The target is a DNA primase/polymerase bifunctional N-terminal domain-containing protein from Actinomycetes: MHTRVDDELDVTEWLLQAADDPARARAEWQTMDVALLRCGVHFSAIRAPAGVVFAVARSEDRVRVNEYLAAALHGGPVFVDRQSGWYYFLVPSGACASWRVPDTVWLGADSYLGVPHPSIDSSQCLARSSWCVAPDRPEAVCQADAVAQTVNLGRFLLAGARETDDV

The starting binder is a 76-residue minibinder: SKEEKFIKMLMEVAKKDYDEEKLKKIEKALRSGKYMSYLMEVYKDALLSEHKSKDALEETMKANLKVIPEDIEEEE

Backbone model:
Amino acid sequence: MHTRVDDELDVTEWLLQAADDPARARAEWQTMDVALLRCGVHFSAIRAPAGVVFAVARSEDRVRVNEYLAAALHGGPVFVDRQSGWYYFLVPSGACASWRVPDTVWLGADSYLGVPHPSIDSSQCLARSSWCVAPDRPEAVCQADAVAQTVNLGRFLLAGARETDDV
Amino acid sequence: SKEEKFIKMLMEVAKKDYDEEKLKKIEKALRSGKYMSYLMEVYKDALLSEHKSKDALEETMKANLKVIPEDIEEEE
């Protein structure tokens, strides 16, 4: 039987398997709320622009965007870097060869990514990077097809809106 | 404290290239508080970047340690 404290430790320990130096990653989380983790082994990530996410969510309101993402990704984990305007979707590490979605970047084994501590969510208004949908268990990842569907719909809607507003 | 943990973390990065005397000067400068906010922000900005190498963050931090004067204690 798991308690909530045990579940947070399990998620944190799973993420730390992606750290080259787990002690430093813990210190980075403790001091900066973000830690440098390697992609391509235990998870990979898809980076997408916030404009695409806002378009598919039909909102820029933080709460409504996060509710949309949770539903669209079936609880799969997503975090945002609000200053840079990038959304990061955690996905299984092995799917890169079939990824063909424009305006996105697959972050695999050649990449290191700053990942917020799982406790840093959108209620942390001063956090520059925070979870929109936090991982709720070890190995929690999005399905890559769900991410592709979400991003492609956003890209379609954004392209349609730009054509309408173009003068 | 966050500051104490950051100092320890940054000193581990500096250990690779600096001798014990220089490390003591760097640590003293960090504990003075004068450079702390700048170096913490540099580290945080580097963490939010995507990197192709685990060493890239450390190289960024080592380059920014140059904000600390080399002979700070010799003037006192």

The site spans a target helix from Arg24 to Met32, a strand from Val34 to Leu36, and nearby residues including Asp20, Arg47, Tyr112 and Arg128. The binder meets it with helices 1, 3 and 4 and the loop between the last two. All structures and binding effects here are computed, not measured.

Each trial starts from the running best. Mutated residues belong to the binder, and the partners they touch belong to the target.

## Trial 1

What happens on changing lysine 2 to tyrosine and methionine 9 to alanine? In helix 1, Lys2 rests on Thr31, while Met9 covers Arg24, Ala27 and Glu28.

The variant is predicted to bind far worse, with no reliable placement on the target. Alanine may be too small to cover the target helix, though Tyr2 could share the blame.

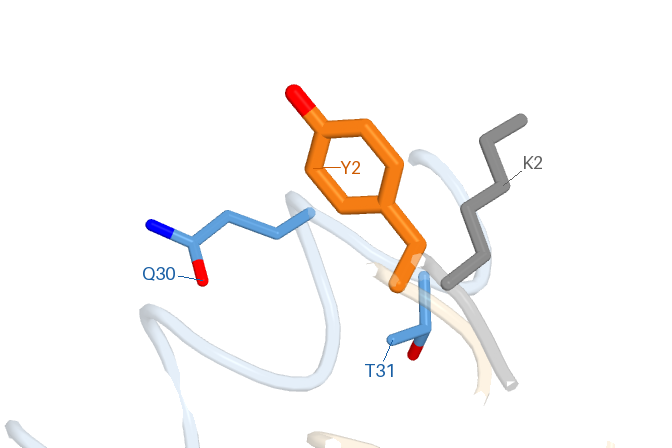
Lysine 2 to tyrosine near Gln30 and Thr31, overlaid on the earlier pose, with the old side chain gray, the new orange and the target blue. Only one of the repeated predictions is pictured each time, with dashes for its possible hydrogen bonds; some don't hold up in repeat predictions, and the text doesn't count them.

## Trial 2

How about methionine 9 to lysine with leucine 48 to glutamine? Met9 lies on the target helix, and Leu48, in binder helix 3, touches Val34 and Arg128.

The modelled interaction gets much weaker, and the pose becomes uncertain. Both mutations put polar groups where greasy side chains sat, a plausible cost.

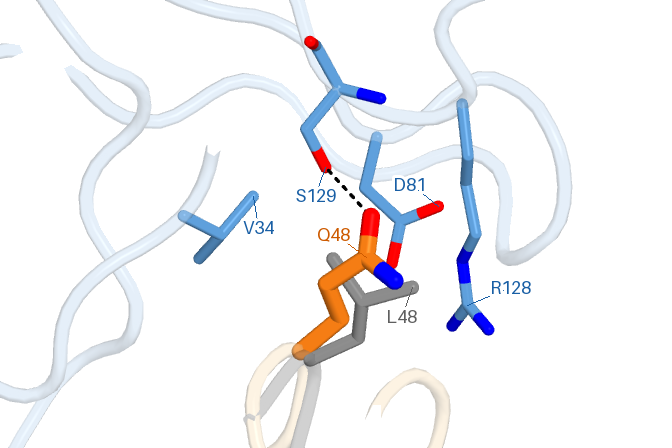
Leucine 48 to glutamine, with Val34 and Arg128.

## Trial 3

What comes of phenylalanine 6 to tryptophan, tyrosine 43 to threonine, glutamate 50 to valine and histidine 51 to tyrosine? Phe6 and Tyr43 touch Met32, and Tyr43 hydrogen-bonds to Glu28. In the loop, Glu50 pairs with Arg47 and bonds to Tyr88, while His51 meets Leu36 and Tyr112.

Predicted binding falls sharply. No dependable pose emerges, so the responsible mutation is unknown.

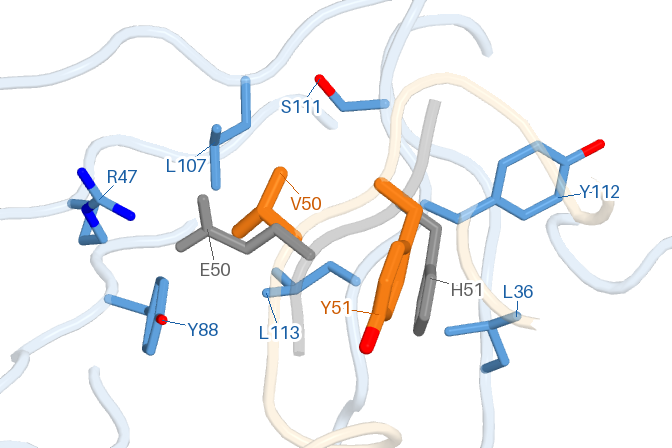
Glutamate 50 to valine and histidine 51 to tyrosine, with Leu36, Arg47 and Tyr112.

## Trial 4

What if we change lysine 2 to arginine, glutamate 50 to methionine, lysine 54 to glutamate and leucine 57 to methionine? Lys2 touches Thr31 and Glu50 pairs with Arg47. In helix 4, Lys54 lies against Asp20 and Tyr112, and Leu57 against Leu36.

This design is predicted to bind worse. Arg2 gains a hydrogen bond to Thr31's backbone, but Met50 cannot form the salt bridge, Glu54 faces the like-charged Asp20, and Met57 only grazes Leu36. Those costs probably outweigh the gain.

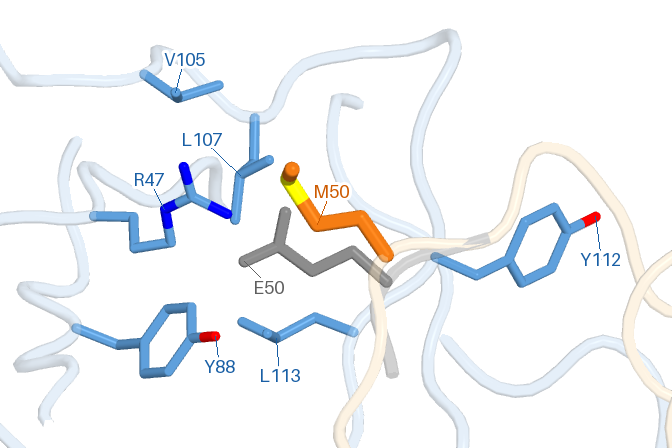
Glutamate 50 to methionine, with Arg47, Tyr88 and Leu107.

## Trial 5

What does lysine 54 to glutamate do alone? The lysine sits against Asp20 and Tyr112.

The modelled interaction gets weaker. Glu54 forms a salt bridge with Arg24 but leaves Tyr112 and brings negative charge beside Asp20, apparently a poor trade in this design.

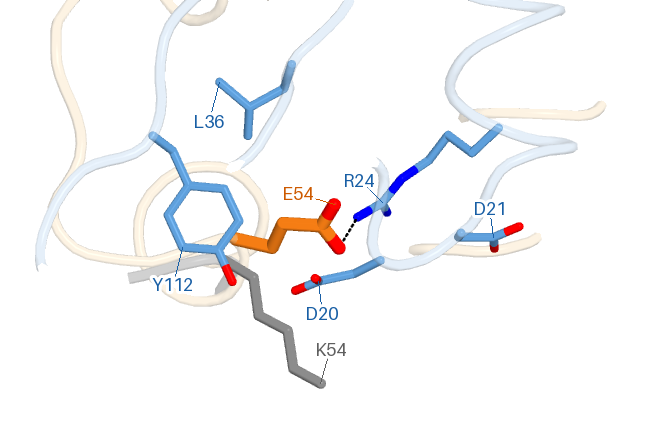
Lysine 54 to glutamate, with Asp20, Arg24 and Tyr112.

## Trial 6

How do tyrosine 43 to valine and histidine 51 to lysine fare? Tyr43 engages Glu28 and Met32. His51 touches Leu36 and makes a backbone hydrogen bond with Tyr112.

The pair is predicted to bind much worse. Val43 keeps Met32 but cannot bond to Glu28, and Lys51 keeps the backbone bond but leaves Leu36. The binder's Met9 also loses contacts, suggesting a wider loosening.

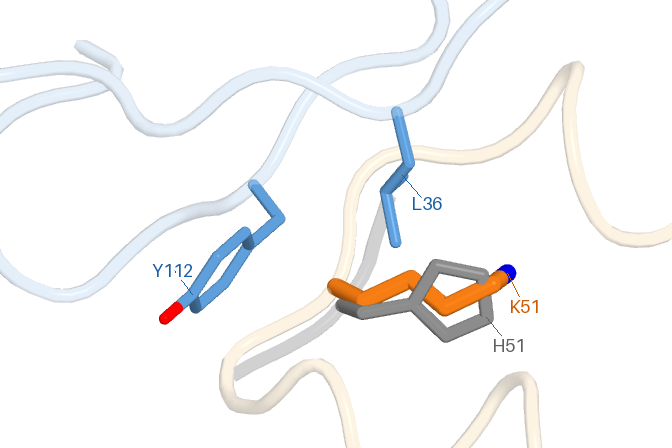
Histidine 51 to lysine, with Leu36 and Tyr112.

## Trial 7

What about valine 13 to glutamine with histidine 51 to valine? Val13, in helix 1, just brushes Arg24, while His51 meets Leu36 and Tyr112.

Predicted binding weakens. Gln13 reaches Arg24 and Val51 keeps the backbone bond, but binder positions 51 and 57 both lose Leu36, and the binder's Lys52 loses its salt bridge to Asp110. These losses may matter, but neither mutation can be singled out.

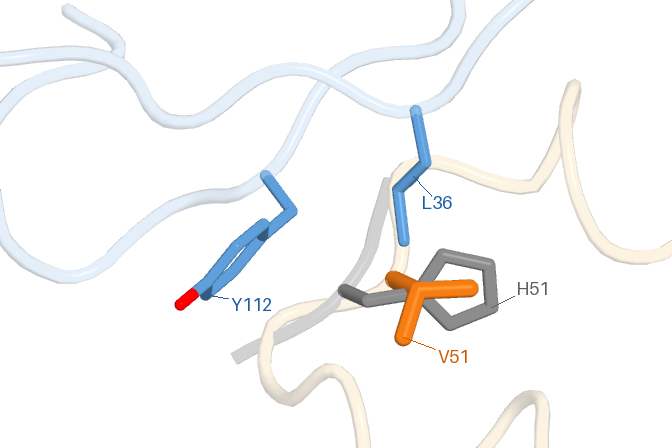
Histidine 51 to valine, with Leu36 and Tyr112.

## Trial 8

What follows from glutamate 41 to methionine and tyrosine 43 to glutamine? In helix 3, Glu41 pairs with Arg128, and Tyr43 spans Glu28 and Met32.

The modelled interaction gets far weaker. Met41 finds no stable partner, and Gln43 hardly reaches Met32. As in trial 6, losing the tyrosine's ring and hydroxyl is a likely contributor, here alongside a lost salt bridge.

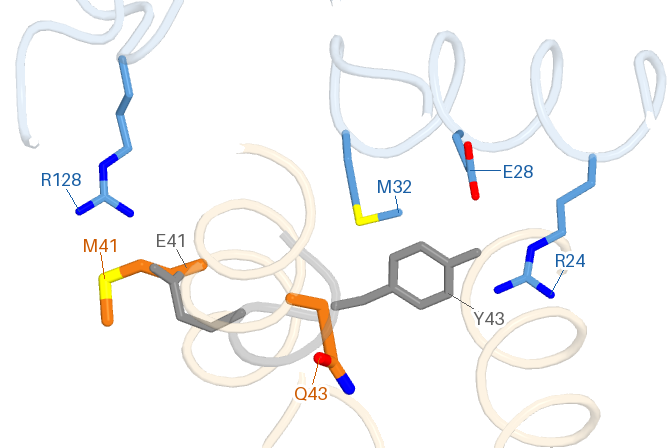
Tyrosine 43 to glutamine and glutamate 41 to methionine, with Glu28, Met32 and Arg128.

## Trial 9

Where do lysine 52 to arginine and lysine 54 to asparagine lead? Lys52, in the loop, pairs with Asp110, and Lys54 touches Asp20 and Tyr112.

Predicted binding is about the same, so the starting design stays. Arg52 gives up the salt bridge while Asn54 hydrogen-bonds to Asp20, perhaps an even exchange.

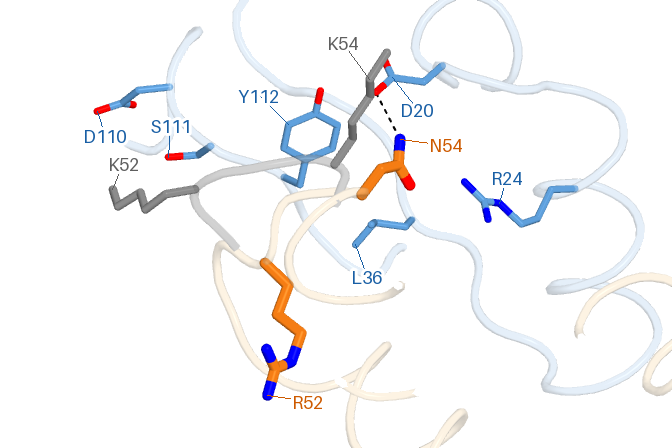
Lysine 54 to asparagine and lysine 52 to arginine, with Asp20, Asp110 and Tyr112.

## Trial 10

What does methionine 9 to isoleucine do? Met9 stretches across Arg24, Ala27 and Glu28.

The design is predicted to bind better and becomes the running best. Ile9 keeps only Ala27 and Glu28, so added contact is not the explanation. A branched, less flexible hydrophobic side chain may settle more easily here, and the binder's Lys16 no longer crowds the like-charged Arg24.

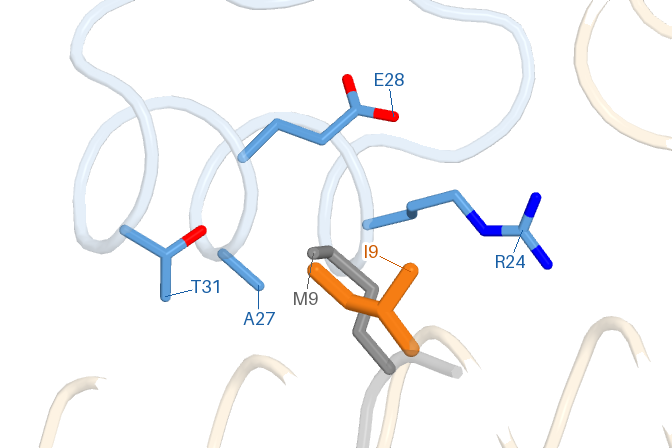
Methionine 9 to isoleucine, with Arg24, Ala27 and Glu28.

## Trial 11

What happens with glutamate 50 to glycine? Glu50 pairs with Arg47, bonds to Tyr88 and touches Leu107.

The modelled interaction gets weaker. Gly50 merely skims Tyr112. Removing the side chain removes its polar partnerships and may also make the loop floppier.

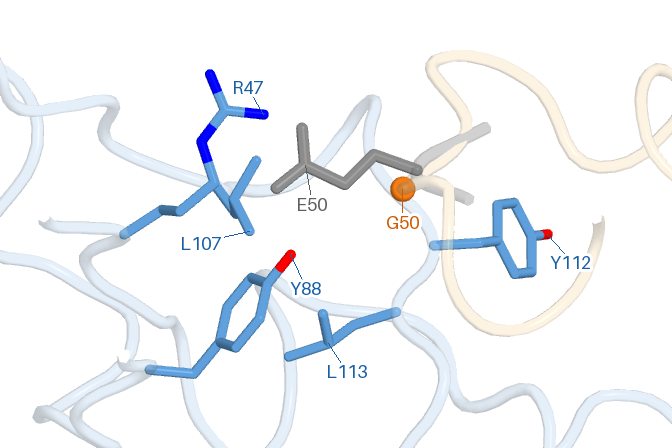
Glutamate 50 to glycine, with Arg47, Tyr88 and Leu107.

## Trial 12

How about valine 13 to isoleucine and serine 49 to glutamate? Val13 makes only glancing contact with Arg24, as does the loop's Ser49 with Tyr112.

The modelled interaction gets stronger, and both mutations are carried forward. Ile13 now rests on Arg24, while Glu49 stays marginal. Isoleucine's extra carbon may help, though neither mutation is tested alone.

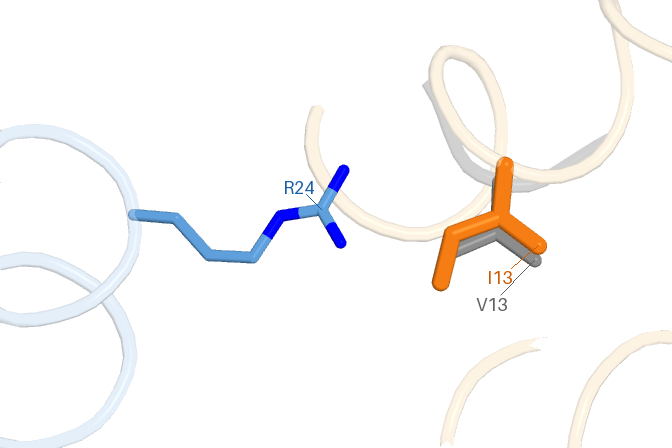
Valine 13 to isoleucine, with Arg24.

## Trial 13

What comes of leucine 47 to aspartate and leucine 48 to lysine? Leu47, in helix 3, nestles among Met32, Val34, Ala35 and Leu36, its backbone bonded to Gly114. Leu48 touches Val34 and Arg128.

The variant is predicted to bind far worse and has no convincing pose. Burying charges against this hydrophobic patch is probably costly.

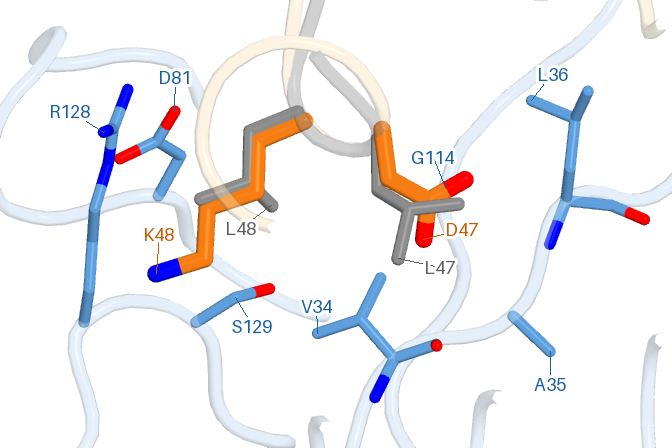
Leucine 47 to aspartate and leucine 48 to lysine, overlaid on the earlier pose near Val34, Leu36 and Arg128.

## Trial 14

What if we change phenylalanine 6 to leucine, leucine 47 to tyrosine, lysine 52 to aspartate and lysine 54 to glutamine? Phe6 touches Met32, Leu47 fills the hydrophobic patch, Lys52 now bonds to Ser111, and Lys54 meets Asp20 and Tyr112.

Predicted binding drops steeply, leaving no trustworthy pose. Tyrosine may be too bulky at 47, but the other mutations could contribute.

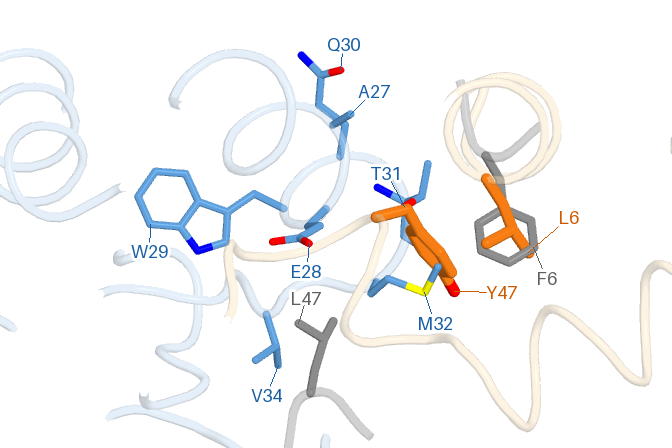
Leucine 47 to tyrosine and phenylalanine 6 to leucine, overlaid on the earlier pose near Glu28, Met32 and Val34.

## Trial 15

How do leucine 48 to glutamate, glutamate 49 to leucine, glutamate 50 to serine and leucine 57 to aspartate fare? Leu48 touches Val34 and Arg128, Glu49 brushes Tyr112, Glu50 pairs with Arg47, and Leu57 rests on Leu36.

The modelled interaction gets much weaker, with no settled placement. Turning two leucines into acids while giving up a salt bridge likely removes too much.

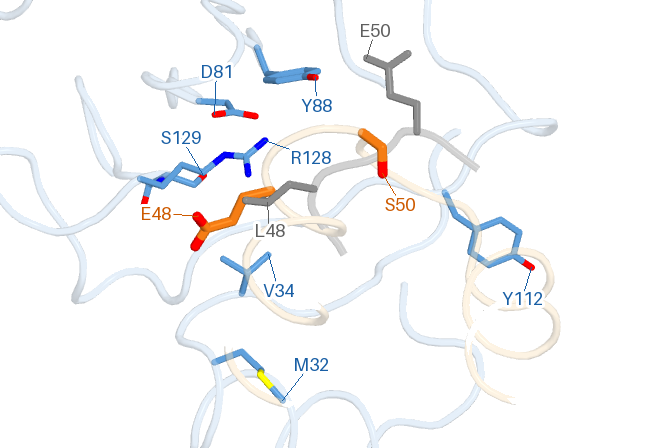
Glutamate 50 to serine and leucine 48 to glutamate, overlaid on the earlier pose near Val34, Tyr88 and Arg128.

## Trial 16

What follows from lysine 5 to isoleucine, leucine 47 to methionine, histidine 51 to valine and glutamate 58 to aspartate? Lys5 touches Gln30 and Thr31, Leu47 occupies the hydrophobic patch, His51 bonds to Tyr112's backbone, and Glu58 pairs with Arg24.

This combination is predicted to bind better and becomes the running best. Ile5 adds Ala27, Met47 adds Glu28, Val51 lies against Leu36 and Tyr112, and Asp58 keeps the salt bridge. The binder's Tyr43 also bonds to Arg24. Broader packing probably helps, but credit cannot be divided. Val51 lacked these side-chain contacts in trial 7, so its fit seems to depend on its surroundings.

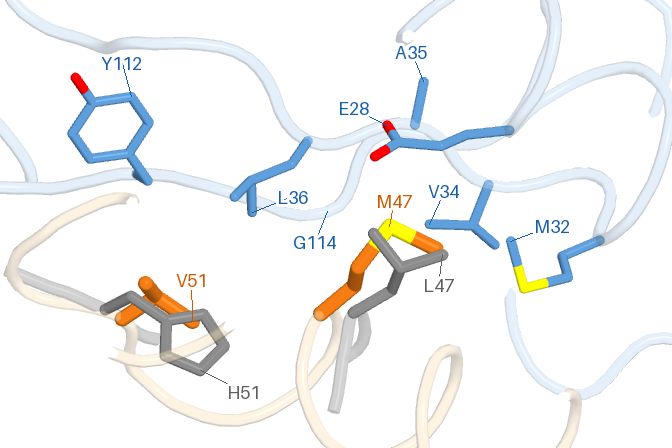
Leucine 47 to methionine and histidine 51 to valine, with Glu28, Met32, Leu36 and Tyr112.

## Trial 17

What does isoleucine 9 to leucine do? Ile9 sits on Ala27 and Glu28.

Predicted binding is essentially unchanged, and Ile9 stays. Leu9 also reaches Arg24, to no evident benefit. Either branched side chain appears to suit the spot.

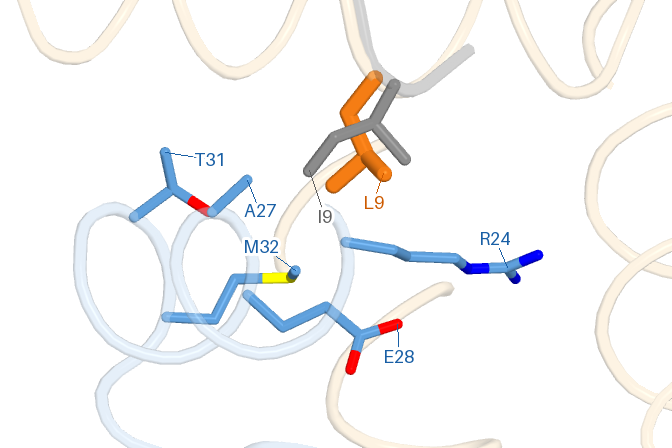
Isoleucine 9 to leucine, with Arg24, Ala27 and Glu28.

## Trial 18

What about glutamate 12 to aspartate with lysine 54 to glutamate? Glu12 has no lasting partner. Lys54 touches Asp20 and Tyr112 and now lies near the like-charged Arg24.

The modelled interaction is about as strong as before, and neither mutation is kept. Asp12 stays clear of the target, while Glu54 pairs with Arg24 but sits near Asp20. Unlike in trial 5, one repulsion replaces another, which may explain the tie.

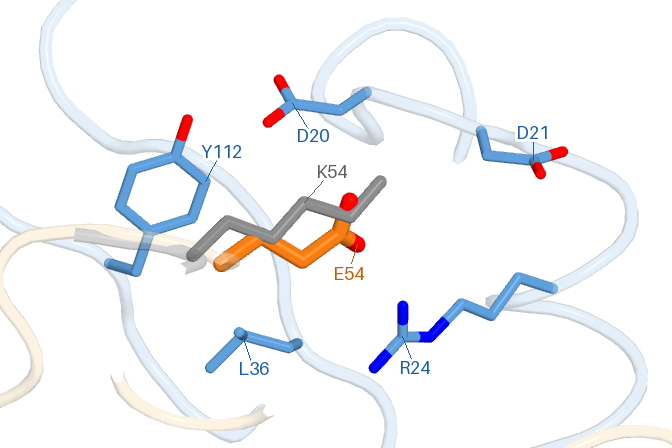
Lysine 54 to glutamate, with Asp20, Arg24 and Tyr112.

## What the target wants

The overall best comes from trial 16 and includes the mutations of trials 10 and 12. It has a confident modelled interface and is predicted to bind far better than the start: SKEEIFIKILMEIAKKDYDEEKLKKIEKALRSGKYMSYLMEVYKDAMLEEVKSKDALDETMKANLKVIPEDIEEEE

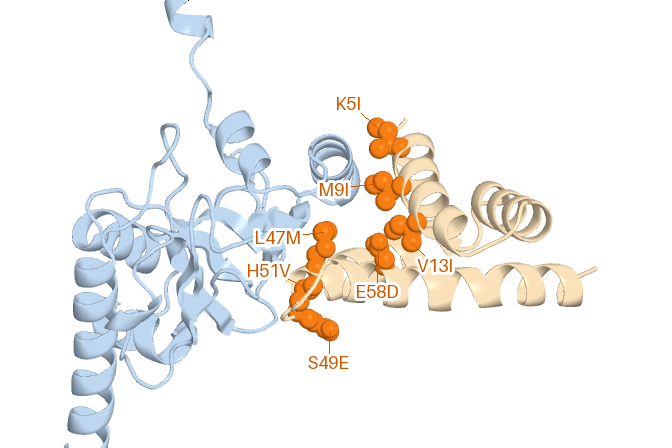
The final complex, with the target pale blue, the binder pale orange and side chains that differ from the start as orange spheres.

The predictions favor a hydrophobic face on binder helix 1 against the target's helix, with isoleucine or leucine at 9 and, less certainly, isoleucine at 5 and 13. They favor methionine or leucine at 47 and leucine at 48 over the target's Met32 to Leu36 patch, flanked by Phe6, Val51 and Leu57 on the binder.

Among polar contacts, they favor the binder's Tyr43 bonding to Glu28, Glu50 pairing with Arg47, an acid at 58 facing Arg24, and backbone bonds from 47 and 51 to Gly114 and Tyr112. Position 54, between the target's opposite charges, gains nothing from glutamate.

The changes to avoid are small or charged residues at 9, polar or charged ones at 47 and 48, and loss of Tyr43 or Glu50. Only the Glu50 warning rests on a single mutation; the others are inferred from combinations.